The target was the YlxR domain-containing protein from Bacillota.

Target sequence: MKKRKIPMRKCVGCQEMMPKKSLLRVVITPDDETHIDTTGKKSGRGSYVCYDEECLNKAMKNKGLEKSLKAKINKEMYETIDYSIKRYNLLNKGNNEI

Starting antibody Fv, with the heavy chain (HC) and light chain (LC) each numbered sequentially: VH: QVQLVQSGAEVKKPGSSVKVSCKASGGTSKNYTISWVRQAPGQGLEWMGWIFPILNLTNYAQKFQGRVIITADESSNTAYMELNSLKSEDTAVYYCAKLLDYDSRSRKYDFNVILAIWGQGTMVTVSS VL: DIVLTQTPLSLPVSLGDQASISCRSSQSLLNSDGNTYLHWYLQKPGQSPKLLIYKVSNRFSGVPDRFSGSGSGTDFTLKISRVEAEDLGVYFCSQSINYTYATFGAGTKLELK

All structures and binding outcomes here were computational predictions, and none came from an assay.

## Round 1

The edit was LC Y99->F, at a CDR-L3 tyrosine that rested against target L90. The predicted outcome was a gain of affinity, and the variant became the parent sequence. Phenylalanine kept the L90 contact. The hydroxyl had made no hydrogen bond to the target, so a purely nonpolar ring may have suited the neighboring leucine better.

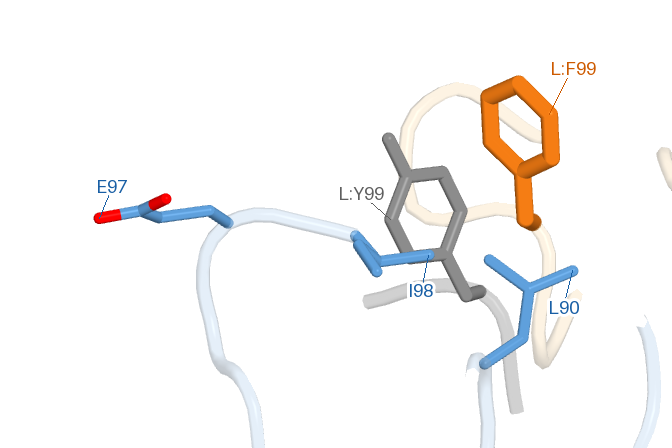
LC Y99->F beside target L90, E97 and I98, with the old side chain gray, the new one orange and target residues blue. In every panel, a dashed line is a polar contact in that particular model; only those that persist from model to model count as bonds in the text.

## Round 2

HC L99->R and HC D101->E were made together in CDR-H3. L99 had grazed target R87, while D101 lay against target Y83 and hydrogen-bonded to it. Our model estimated that the pair sharply diminished binding. No reliable pose emerged. An arginine near R87 could have caused charge repulsion, but the longer acid might also have fitted poorly.

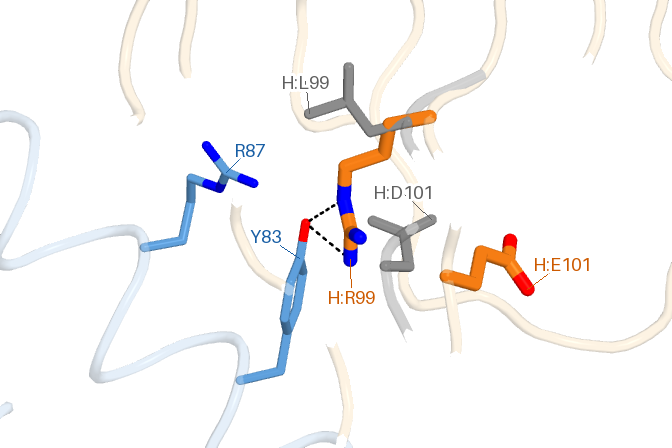
HC L99->R and HC D101->E with target Y83 and R87.

## Round 3

HC F52->L and HC L57->V shrank two CDR-H2 residues. F52 had sat against target Y83, S84 and R87, and L57 against R87 and L91. The edits were predicted to make the antibody bind much worse. Its placement became uncertain. Smaller side chains plausibly left gaps along the target helix, though neither edit was tested alone.

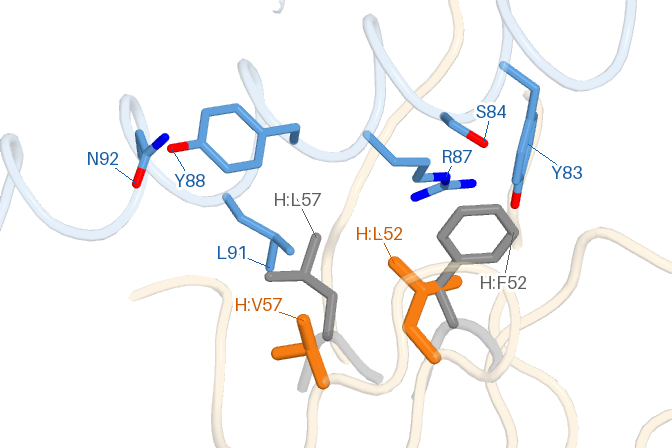
HC F52->L and HC L57->V among target Y83, S84, R87, Y88 and L91.

## Round 4

HC L99->R returned, this time with LC F99->R. The leucine had just reached target R87, and the phenylalanine had covered target L90. Against the parent sequence, modelled binding was far inferior, with no dependable pose. HC L99->R was common to this loss and that of round 2, making it a suspect, but a charge beside L90 could also have been costly.

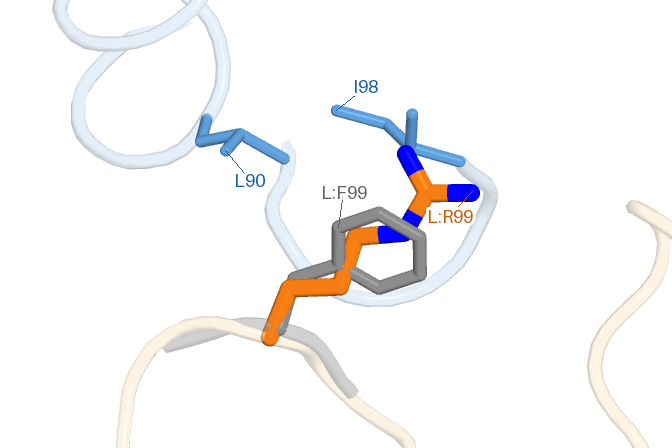
LC F99->R near target L90 and I98.

## Round 5

HC L55->W enlarged a CDR-H2 leucine nestled among target T38, S84 and Y88. The predicted effect was much weaker binding. The complex could not be modelled with confidence. Because the edit stood alone, it suggested that this recess had too little room for an indole ring.

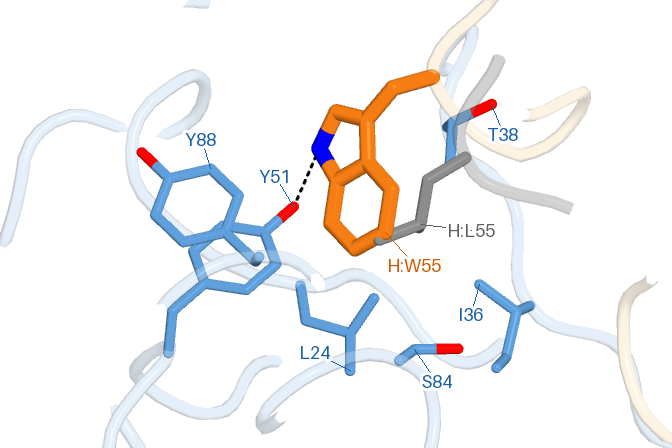
HC L55->W amid target L24, I36, T38, Y51, S84 and Y88.

## Round 6

HC L57->E was paired with HC T58->Y in CDR-H2. L57 had leaned on target R87 and L91, and T58 had only brushed L91. A large loss of affinity was predicted. E57 merely skimmed target R87, Y88, L91 and N92, and Y58 found no stable partner. HC Y109 gained contact with target K86, but HC N59 left L91 and HC F111 lost its backbone hydrogen bond to R87. The glutamate formed no salt bridge with R87 and may have suited the nonpolar surroundings poorly.

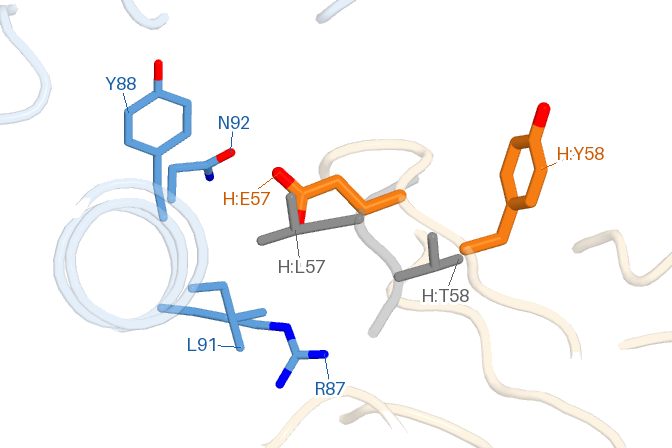
HC L57->E and HC T58->Y with target R87, Y88, L91 and N92.

## Round 7

The edits were HC N31->V in CDR-H1 and HC D101->S in CDR-H3. N31 had touched target T80 and Y83, hydrogen-bonding to T80, while D101 had touched and hydrogen-bonded to Y83. The model estimated that the pair boosted binding, and both entered the parent sequence.

V31 still lay against T80 and Y83, whereas S101 hardly reached Y83. Both old hydrogen bonds disappeared, as did one from HC T33 to Y83, which instead bonded to the backbone of HC D110. A less polar setting may have suited the Y83 ring, though the credit could not be divided between the edits.

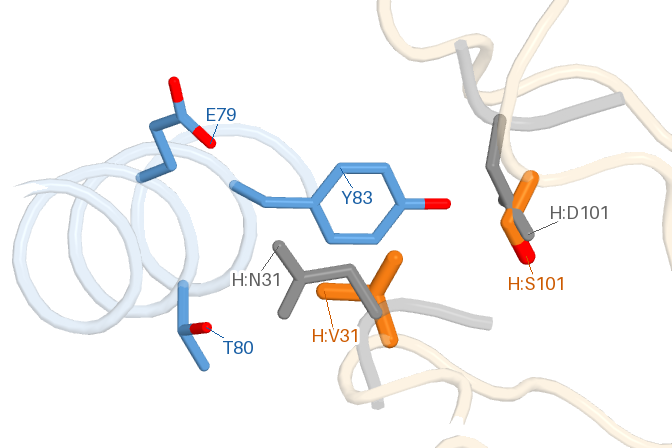
HC N31->V and HC D101->S beside target E79, T80 and Y83.

## Round 8

HC T33->W in CDR-H1 came with HC F111->Y in CDR-H3. T33 had been at the fringe of target R87. F111 had spanned target Y83, K86, R87 and L90, with a backbone hydrogen bond to R87. The resulting antibody was expected to bind far worse, and it had no trustworthy pose. Either the bulky tryptophan or the added hydroxyl could have crowded the area around R87.

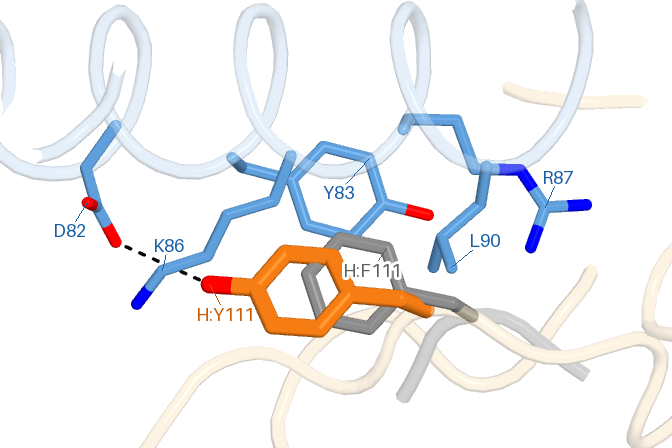
HC F111->Y with target D82, Y83, K86, R87 and L90.

## Round 9

HC L55->A and HC N59->S shortened two CDR-H2 side chains. In the parent sequence, L55 contacted target Y51, S84 and Y88, and N59 contacted L91. Computed binding was far inferior to the parent's, and the pose was unresolved. Alanine probably underfilled the recess that tryptophan had seemed to overfill, although the serine may have contributed.

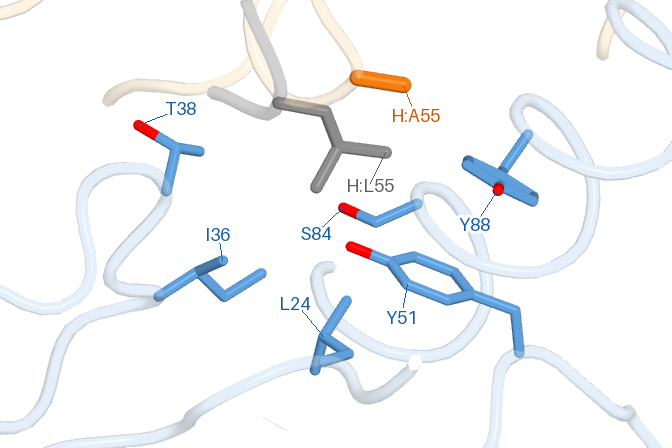
HC L55->A near target L24, I36, T38, Y51, S84 and Y88.

## Round 10

HC L57->W replaced the leucine lying on target R87 and L91. Binding was predicted to become much weaker. Tryptophan nevertheless reached R87, Y88 and L91, HC T33 gained contact and a hydrogen bond with R87, and HC I54 met target T80. Meanwhile HC N59 left L91, and the hydrogen bonds from HC Y109 to target E79 and from the HC F111 backbone to R87 were lost. The large ring may have gained its local contacts by shifting the rest of the interface.

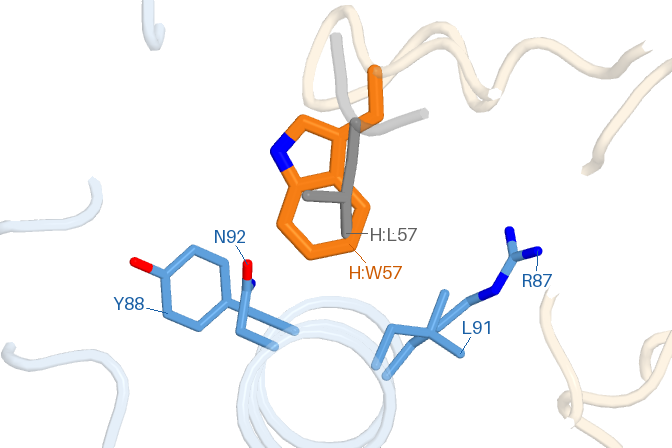
HC L57->W against target R87, Y88, L91 and N92.

## Round 11

HC V31->Y was combined with HC L55->Q. V31 had rested on target T80 and Y83, and L55 on Y51, S84 and Y88. The predicted outcome was a steep loss of affinity. No convincing complex formed. Glutamine would have brought a polar amide between the target's tyrosines, but excess bulk at HC position 31 was also a possible cause.

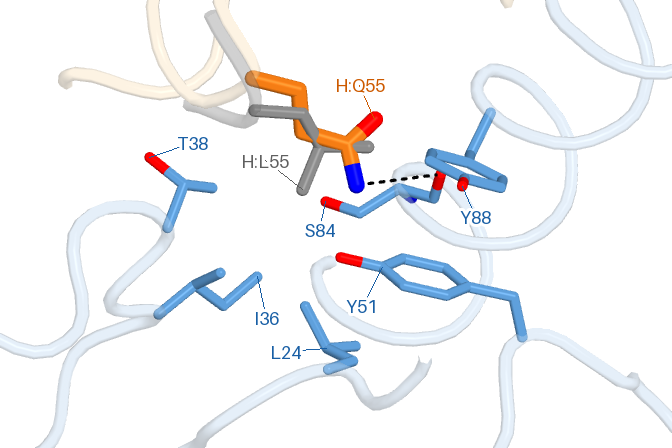
HC L55->Q with target L24, I36, T38, Y51, S84 and Y88.

## Round 12

HC N59->D and LC T100->A changed two residues that both touched target L91, the latter from CDR-L3. By the model's estimate, they greatly diminished binding. Neither replacement held a lasting target contact, and the HC D110 backbone lost its hydrogen bond to target Y83. Adding a charge on one side of L91 while trimming the other probably left that leucine poorly covered.

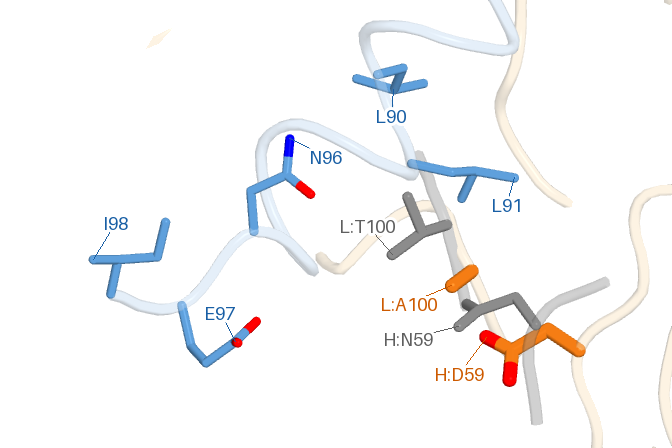
LC T100->A and HC N59->D near target L90, L91, N96, E97 and I98.

## Round 13

The edits were HC L55->K and HC Y109->I. L55 had occupied its site by target Y51, S84 and Y88. Y109, in CDR-H3, had lain against target E79 and Y83 and hydrogen-bonded to E79. The variant was predicted to bind much worse, and its orientation was uncertain. Lysine would have put a charge in a largely nonpolar recess, while isoleucine lacked tyrosine's ring and hydroxyl, so either could have been responsible.

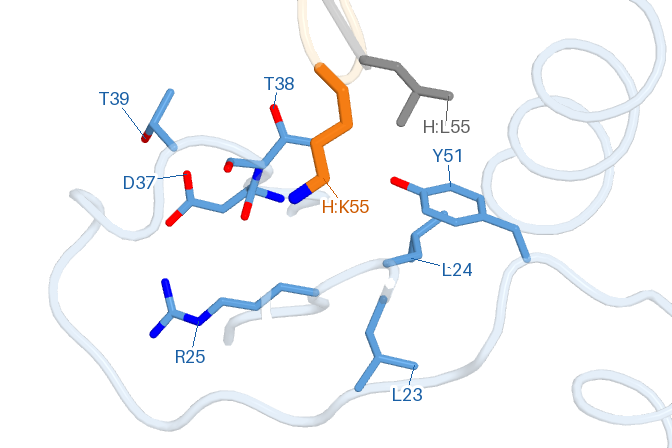
HC L55->K, laid onto the parent's pose, with target L23, L24, R25, D37, T38, T39 and Y51.

## Round 14

LC Y101->L altered a CDR-L3 residue with no consistent target contact. Modelled binding was about the same as the parent's, and the edit was not kept. Leucine did not engage the target either, which suggested that this position lay outside the working interface.

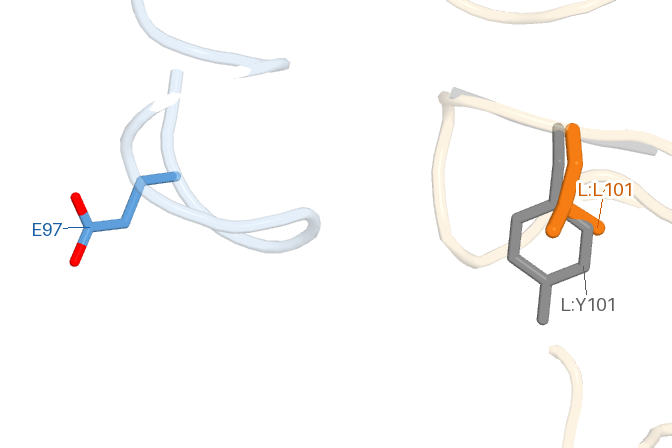
LC Y101->L near target E97.

## Round 15

LC F99->I and LC T100->R changed adjacent CDR-L3 residues, which had touched target L90 and L91 respectively. The predicted effect was stronger binding, and both edits were carried into the parent sequence.

I99 contacted both leucines, while R100 lay along L91 and hydrogen-bonded to its backbone. HC T33 gained contact and a hydrogen bond with target R87, and HC S101 settled against Y83. HC L57 withdrew from R87 and L91, and HC N59 from L91. The LC seemed to take over the grip on L91, with arginine's long stem covering the leucine and its polar tip reaching the backbone, although neither edit was isolated.

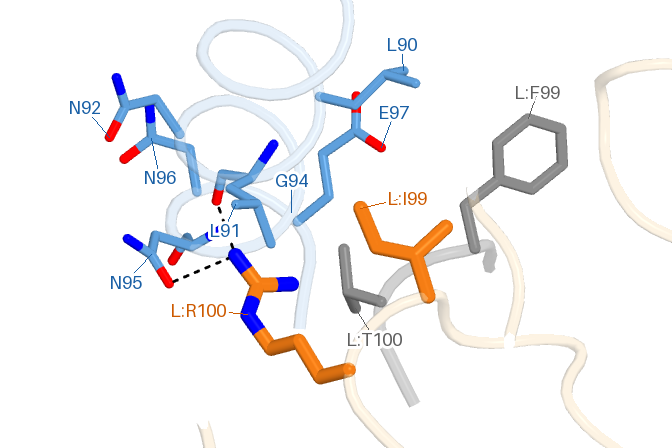
LC F99->I and LC T100->R with target L90, L91, N92, G94 and N95.

## Round 16

HC F111->L replaced the ring spanning target Y83, K86, R87 and L90. Essentially no change in affinity was predicted, and the parent sequence was retained. Leucine gave up L90 but kept the other contacts and made a backbone hydrogen bond to R87. HC W50 and HC L57 gained contact with R87, HC T33 traded R87 for a hydrogen bond to Y83, and HC S101 loosened from Y83. These shifts apparently balanced, suggesting that aromaticity was dispensable here.

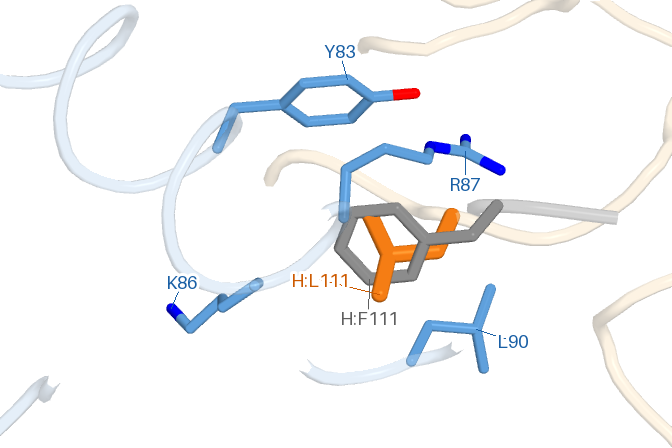
HC F111->L beside target Y83, K86, R87 and L90.

## The final design and the target's preferences

The best design came from round 15 and carried HC N31->V, HC D101->S, LC Y99->I and LC T100->R. It was predicted to bind far better than the starting antibody, with a confidently modelled interface.

Final sequence: VH: QVQLVQSGAEVKKPGSSVKVSCKASGGTSKVYTISWVRQAPGQGLEWMGWIFPILNLTNYAQKFQGRVIITADESSNTAYMELNSLKSEDTAVYYCAKLLSYDSRSRKYDFNVILAIWGQGTMVTVSS VL: DIVLTQTPLSLPVSLGDQASISCRSSQSLLNSDGNTYLHWYLQKPGQSPKLLIYKVSNRFSGVPDRFSGSGSGTDFTLKISRVEAEDLGVYFCSQSINIRYATFGAGTKLELK

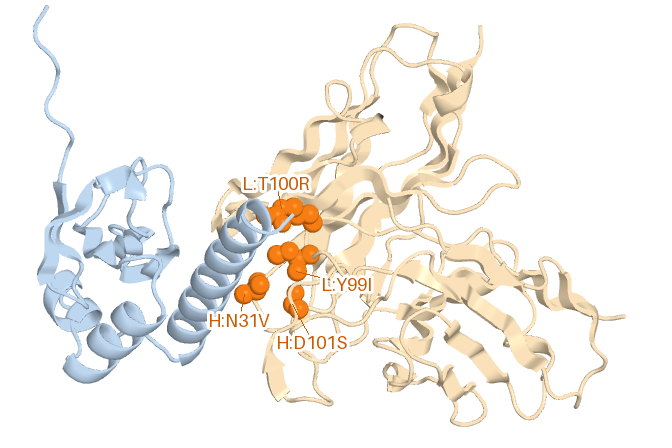
The whole final complex, with the target pale blue, the binder pale orange and side chains that differ from the start as orange spheres.

The predictions favored close, mostly nonpolar coverage of the target helix from E79 to L91. Around target T80 and Y83, they favored the compact, uncharged pair HC V31 and S101, supported by HC Y109 and the D110 backbone. HC F52 covered target Y83, S84 and R87, and HC T33 hydrogen-bonded to R87. HC position 111 accepted either phenylalanine or leucine. Beside the helix, HC I54 met target I36, and HC L55 sat among T38, Y51, S84 and Y88, where every replacement tried, alone or paired, fared much worse. Target L90 and L91 were best served by a nonpolar residue at LC 99 together with arginine at LC 100, alongside HC W50.

The predictions argued against tryptophan at HC 55 or 57. Less conclusively, since those edits came in pairs, they disfavored shrinking the CDR-H2 contact residues, adding bulk or positive charge near target R87, and placing acids beside target L91.